# Editing a nanobody against a Rhizobium DUF7674 protein

Our target was a DUF7674 domain-containing protein from Rhizobium: MSKDKTNQSSFEFDRSNMFEPLLEADPSFCGMWESFKRTYESDDDELPNYIALAELARHLVQNLETGNTNRFSAVFDVVERWHLTGDPYVKETATIGLLEDLQNTRLHRNTRPEDFLSWLQPETRIWWVKVQEFWTTGKLIR

And here is the nanobody we started from: DVQLVESGGGLVQPGGSLRLSCAASESIAGILKLAWYRQGPGEQRELVAVILANGKTYYADSVKGRFTISRDNAKNMVYLLMSNLRPEDTAVYYCNRFPDPPWGQGTQVTVSS

The two are predicted to dock like this:
């Protein structure tokens, strides 16, 4: 299977468009996204989406803690698509950025990372486990 | 819980260089993202740089090309090498695991003409 060239030409998401479906899935994040764009002037190639994903992680944890989970199915559909059809940057940030931040217990007050498990689809769950292994072993995620 | 203590700040002339250090109380080998932040007078806290466990780095546009973040897992140290410093780089600098809020006292960098 020719992976490198077809992967580059067949990617649905890159760093410039990855948030578009996320904002449709959870419009309540739009204000934070617009604030992020103003703060970092980050509408071109040089924006590290890790910053925006940290804000998204805080947003999702806050919603988890207050029981506002009605958009989670749609949000994690998008995260699954990031892992399946994103370019290497999108796949990295979906895992190292978002999933790792959701597992950061310092972001949780009265919830646990495991409370997200029921919304994780198959590809996301594979990478979720790999992030857990990094927390315990230091083994790099590939 | 890991504690991170910043040091190496000081007074520097414009165009000068300075290396900030961040000493961790425990191993940083299992920390996937480490960051430097800064907060200037009357300003909001700004993320300056992030370094991943695999060595990849990301920088705010305002410091790109001038600042270098690095980590030494063997010494449990994070560094920020700052070159070609400008007055607008004047701030208290903090390190922490990303995206945790900084908790340390920070280290003051003052760039004065």
């Amino acid at each position: 299977m020719s992976k490198d060239k077809t992967n580059q030409s067949s990617f649905e998401f890159d760093r410039s468009n990855m948030f578009e479906p996320l904002l449709e899935a959870d419009p309540s994040f739009c204000g934070m996204w617009e604030s992020f764009k103003r703060t970092y002037e980050s509408d071109d190639d040089e924006l590290p989406n890790y910053i925006a994903l940290a804000e998204l992680a805080r947003h999702l944890v806050q919603n988890l803690e207050t029981g506002n989970t009605n958009r989670f199915s749609a949000v994690f559909d998008v995260v699954e698509r990031w892992h399946l059809t994103g370019d290497p940057y999108v796949k990295e940030t979906a895992t190292i950025g978002l999933l790792e931040d959701l597992q950061n217990t310092r972001l949780h007050r009265n919830t646990r990372p495991e409370d997200f498990l029921s919304w994780l689809q198959p590809e996301t769950r594979i990478w979720w486990v790999k992030v857990q292994e990094f927390w315990t072993t230091g083994k790099l995620i590939r | 819980d890991v504690q991170l203590v910043e040091s190496g700040g000081g007074l520097v002339q414009p165009g000068g260089s300075l290396r900030l250090s961040c000493a961790a109380s425990e191993s940083i080998a299992g920390i996937l993202k480490l960051a430097w932040y800064r907060q200037g007078p009357g300003e909001q806290r700004e993320l300056v740089a992030v370094i991943l466990a695999n060595g990849k780095t990301y920088y705010a546009d305002s410091v790109k090309g001038r600042f270098t973040i690095s980590r030494d897992n063997a010494k449990n140290m994070v560094y920020l090498l700052m070159s070609n410093l400008r007055p607008e780089d004047t701030a208290v600098y903090y390190c922490n695991r990303f995206p945790d809020p900084p908790w340390g006292q920070g280290t003051q960098v003052t760039v004065s003409s």

The site was mostly helical. On the target, Y50, I51, A54, I96 and F134 offered nonpolar surface, E92, E100 and D101 negative charge, and R58 and R106 positive charge. Every structure and binding outcome here was computed, and none was measured.

Numbering runs sequentially along each chain, without an antibody scheme. Each variant was made from the running best and compared with it.

## 1. Y58G and F98Y

Y58G with F98Y gave a far poorer predicted binder, with no reliable pose. The binder's Y58, in CDR2, had rested on target Y50 and hydrogen-bonded to target E92; its F98, in CDR3, had touched target Y50, I51 and A54. Losing one ring or adding a hydroxyl to the other could have been responsible.

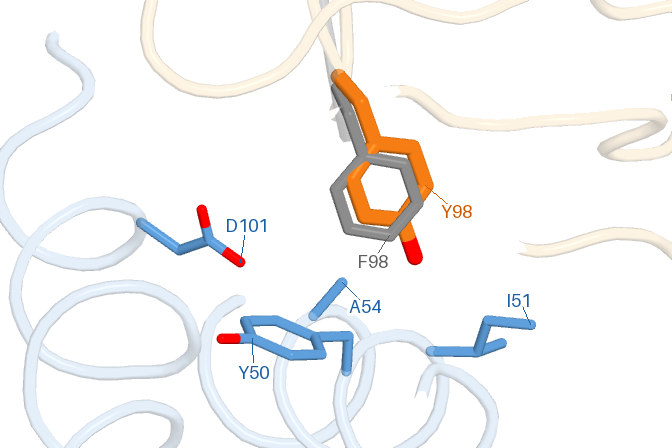
F98Y beside target Y50, I51, A54 and D101, with the old side chain gray, the new one orange and target residues blue. In every panel, a dashed line is a polar contact in that particular model; the text counts only contacts that most of the models share.

## 2. F98L and D100G

With F98L and D100G, predicted affinity was much lower, and the model could not place the binder confidently. Leucine kept position 98 nonpolar but smaller, while glycine gave up a salt bridge to target R106 and a hydrogen bond to target N104.

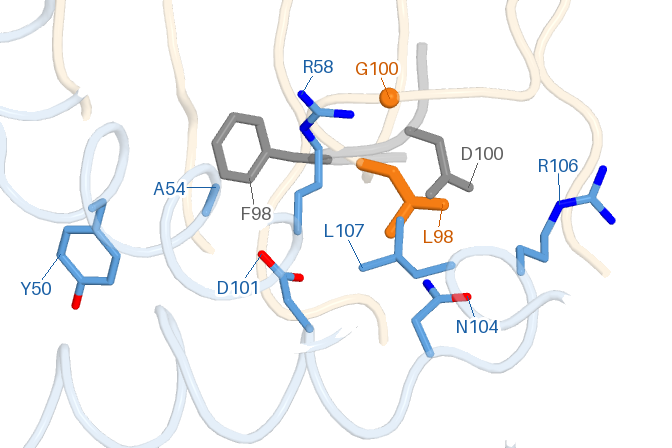
F98L and D100G with target Y50, A54, R58, N104 and R106.

## 3. Y59L and F98S

Y59L and F98S made binding far less likely, by the model, leaving no dependable pose. The binder's Y59 had no steady target contact, so I suspect the small, polar serine, though leucine might have disturbed the nanobody itself.

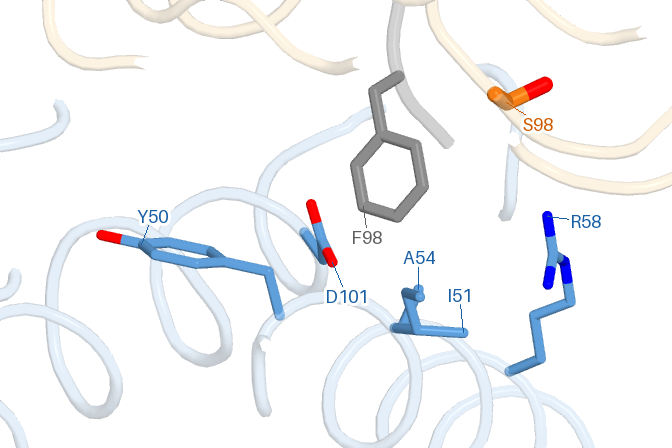
F98S, laid onto the earlier pose, with target Y50, I51 and A54.

## 4. I31N and L52T

The variant with I31N and L52T was a much poorer predicted binder, its placement uncertain. The binder's I31, in CDR1, had only grazed target F134, while its L52, in CDR2, lay against target Y50. Both edits added polarity, perhaps unwelcome beside aromatic rings.

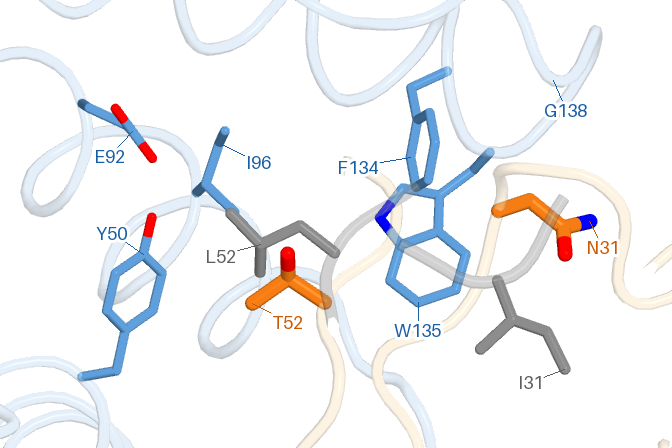
I31N and L52T with target Y50, I96 and F134.

## 5. G30R and Y58F

G30R with Y58F raised predicted affinity and became the running best. In CDR1, glycine had barely reached the target; arginine lay along target T136 and T137, hydrogen-bonding to the backbone of T136. The binder's F58 gave up the hydrogen bond to target E92 but kept target Y50 and touched E46. The arginine's reach plausibly helped, though the edits came together.

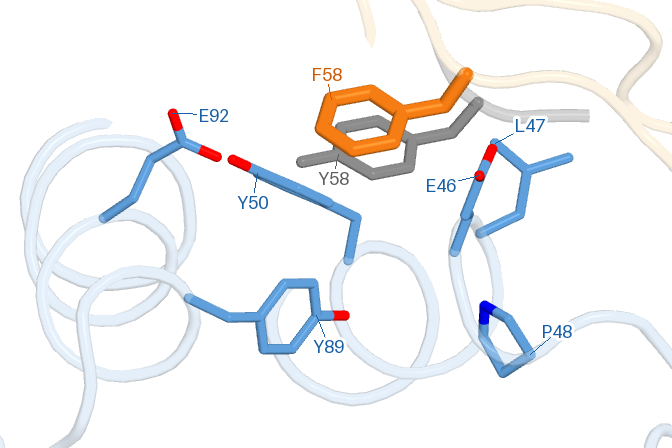
Y58F with target E46, Y50 and E92.

## 6. K33R and F58L

K33R and F58L produced a poorer predicted binder. In CDR1, arginine kept all of lysine's contacts, including salt bridges to target E100 and D101. Leucine at 58 still met target E46 and Y50, and added target L47. These contacts don't explain the decline.

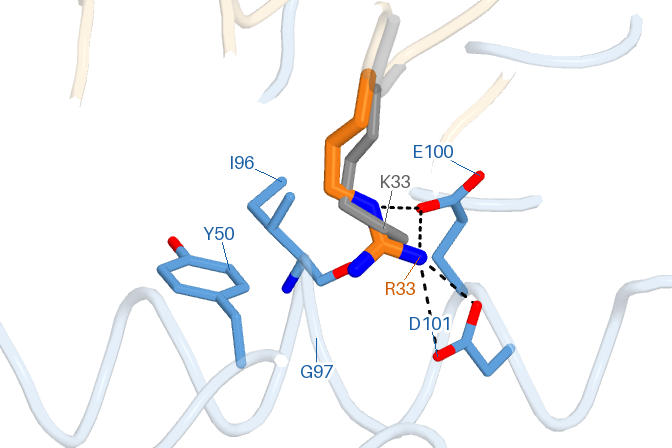
K33R with target Y50, I96, E100 and D101.

## 7. L52I and K56R

With L52I and K56R, the nanobody was more likely to bind, by the model, and we had a new running best. Position 52 switched from target I96 to Y50. In CDR2, arginine retained lysine's salt bridge to target E92 and added packing against target Y50 and Y89, which may have outweighed the like charge of nearby target R15.

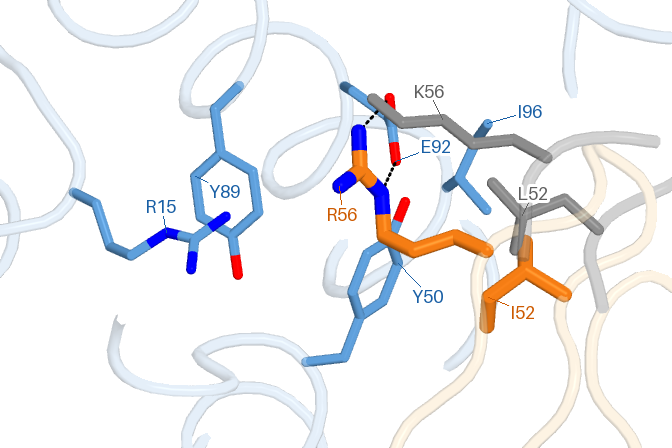
K56R and L52I with target R15, Y50, Y89, E92 and I96.

## 8. A29K and K33L

Predicted affinity fell sharply with A29K and K33L, and no trustworthy pose emerged. The binder's A29 had only brushed target F134 and G138. Its K33, however, had paired with target E100 and D101 and hydrogen-bonded to the target's I96 backbone. Leucine's side chain can do neither, making it the likelier cause.

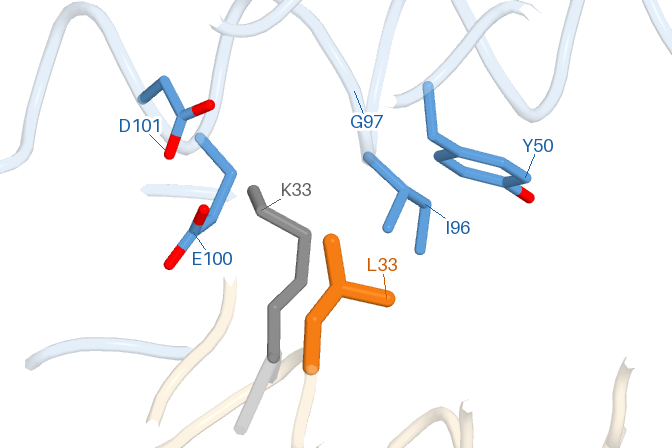
K33L with target Y50, I96, E100 and D101.

## 9. A53S and F98R

A53S with F98R was far less likely to bind, by the model, which settled on no pose. The binder's A53, in CDR2, had scarcely met target L140. Arginine replaced the ring against target I51 and A54, probably a poor home for a charge.

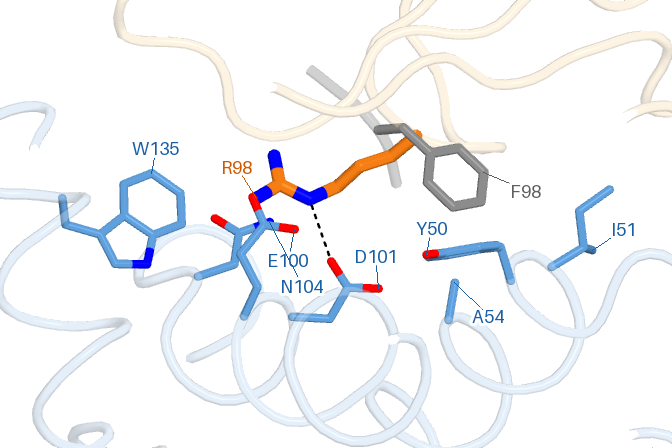
F98R with target Y50, I51, A54 and D101.

## 10. F58Y and F98N

F58Y and F98N gave much lower predicted affinity, and the pose shifted. Tyrosine regained its hydrogen bond to target E92, but asparagine left target I51 and A54 and only skimmed target D101 and N104. Since the starting design had accommodated Y58, losing F98 seems the better explanation.

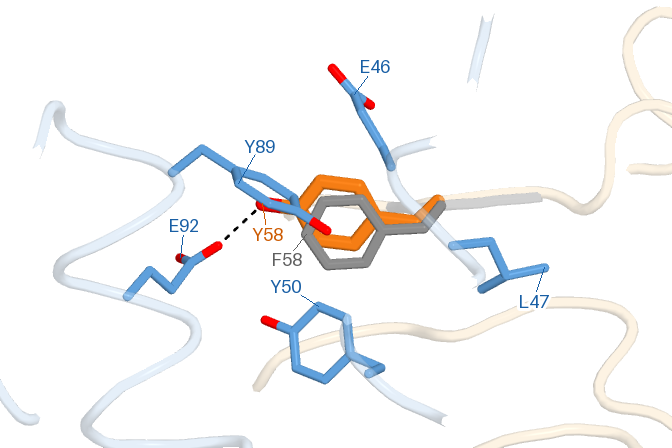
F58Y, with the old binder laid onto the new pose, beside target E46, Y50, Y89 and E92.

## 11. P101G and P102E

P101G with P102E was a better predicted binder and took over as the running best. Neither CDR3 proline had touched the target steadily. Now the glycine backbone hydrogen-bonded to target R106, which the glutamate barely reached. Next door, the binder's D100 gained a salt bridge to target R58. Removing two rigid prolines may have let the loop settle.

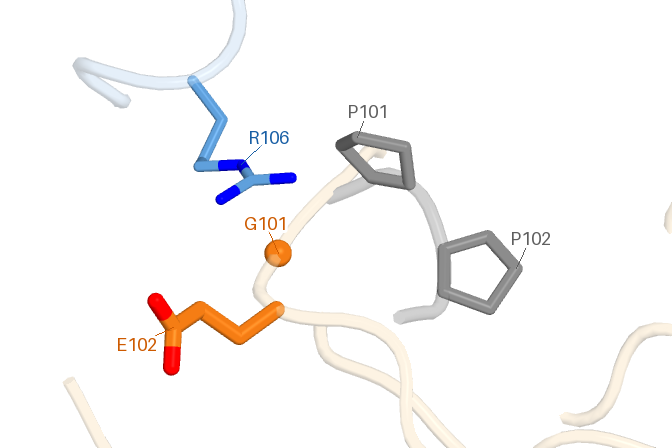
P101G and P102E, with the old binder laid onto the new pose, beside target R106.

## 12. I52L and G101D

After I52L and G101D, predicted affinity was far lower. Leucine moved from target Y50 to I96, and the binder's N54 and R56 lost contact with target E92 and Y89, respectively. Aspartate traded the backbone bond to target R106 for a salt bridge to target R58. That new charge pair apparently did not make up for the losses.

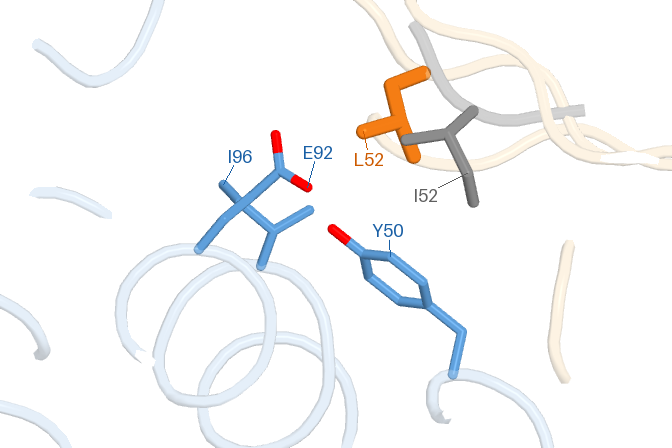
I52L with target Y50, E92 and I96.

## 13. N54T and P99T

N54T and P99T made a far poorer predicted binder. In CDR2, threonine lost asparagine's hydrogen bond to target E92. In CDR3, proline had touched target A54 and made a backbone hydrogen bond to target R58; threonine lost both, bonding instead to target D101 and N104. Either loss could have mattered.

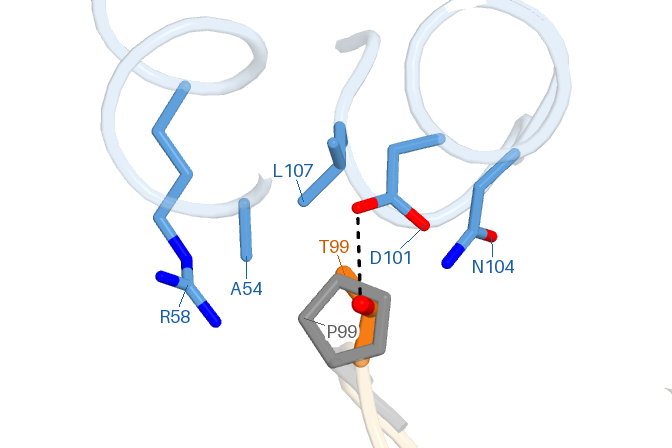
P99T with target A54, R58, D101, N104 and L107.

## 14. R30G and E102P

R30G with E102P left binding much less likely, by the model. Glycine lost arginine's hydrogen bond, by then to the backbone of target T137. Proline touched target R106, but the binder's D100 lost its backbone bond to target N104 and its packing on target R106. Restoring these starting residues seemed to loosen both loops' hold.

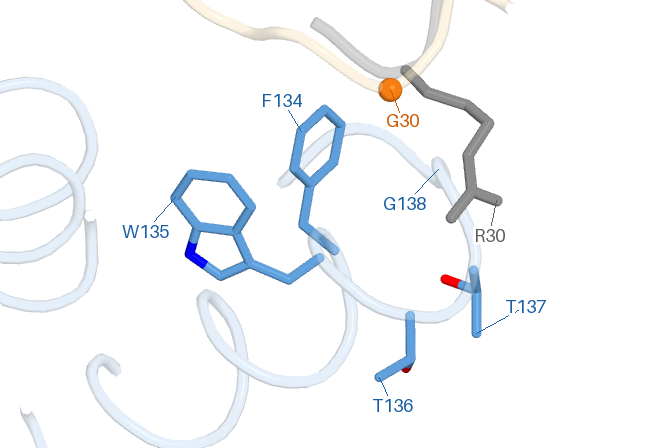
R30G with target F134, T136, T137 and G138.

## 15. F58L and P99K

For F58L and P99K, predicted affinity was much lower. Leucine kept target Y50 but left target P48. Lysine gained a salt bridge to target E55 while losing proline's packing on target D101 and L107. Both variants carrying L58 had declined, hinting that a ring suited that position.

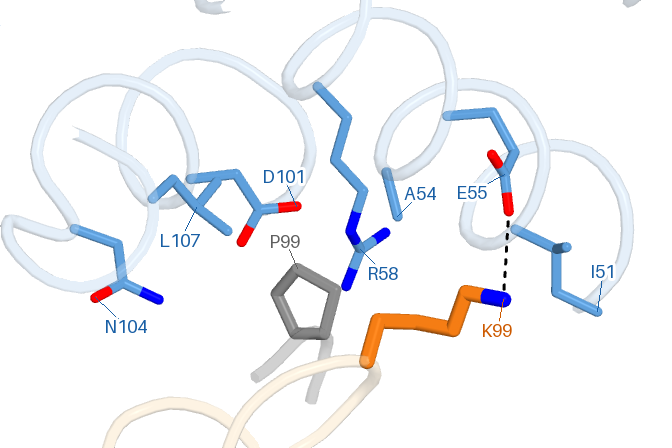
P99K with target A54, E55, R58, D101 and L107.

## 16. R30Q and D100T

R30Q and D100T yielded a much poorer predicted binder, in a shifted pose. Glutamine held no steady contact where arginine had reached target T137 and G138. Threonine lost aspartate's links to target R58, N104 and R106, barely touching target L140. Two anchors had probably gone at once.

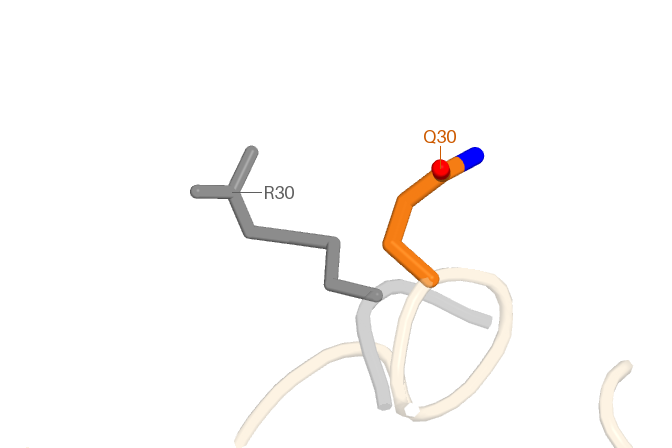
R30Q, with the old binder laid onto the new pose and no target residue close enough to draw.

## What this target wants

The overall best was variant 11, a far better predicted binder than the start, with a confidently modelled interface. It carried G30R, L52I, K56R, Y58F, P101G and P102E: DVQLVESGGGLVQPGGSLRLSCAASESIARILKLAWYRQGPGEQRELVAVIIANGRTFYADSVKGRFTISRDNAKNMVYLLMSNLRPEDTAVYYCNRFPDGEWGQGTQVTVSS

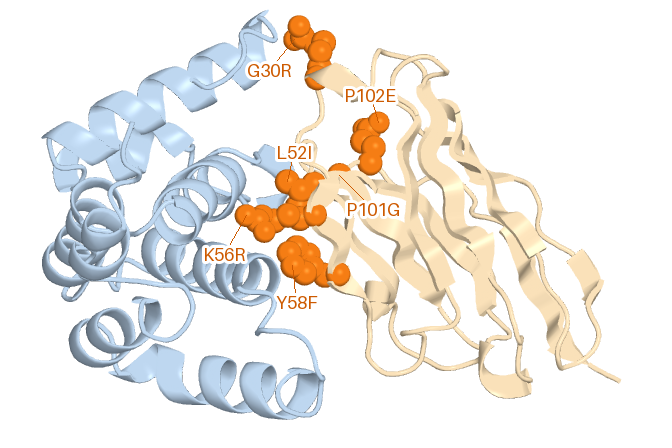
The final complex, target pale blue and binder pale orange, with side chains that differ from the start as orange spheres.

Edits always came in pairs, so each preference is an inference. The predictions favored nonpolar binder residues over the target's nonpolar surface: F98 against I51 and A54, P99 against A54 and L107, and I52 and F58 against Y50. The binder's L32, never edited, covered target I96 and F134.

Around these, they favored well-placed charges and hydrogen bonds: binder K33 for target E100 and D101, binder R56 and N54 for target E92, and binder D100 for target R58. A long arginine at binder position 30 reached the target backbone, and glycine at 101, followed by glutamate, offered its own backbone to target R106.

The predictions argued against replacing the binder's F98 or P99, removing the charge at its positions 30, 33 or 100, or losing the ring at 58. They also cautioned against trading packing and backbone hydrogen bonds for an extra salt bridge.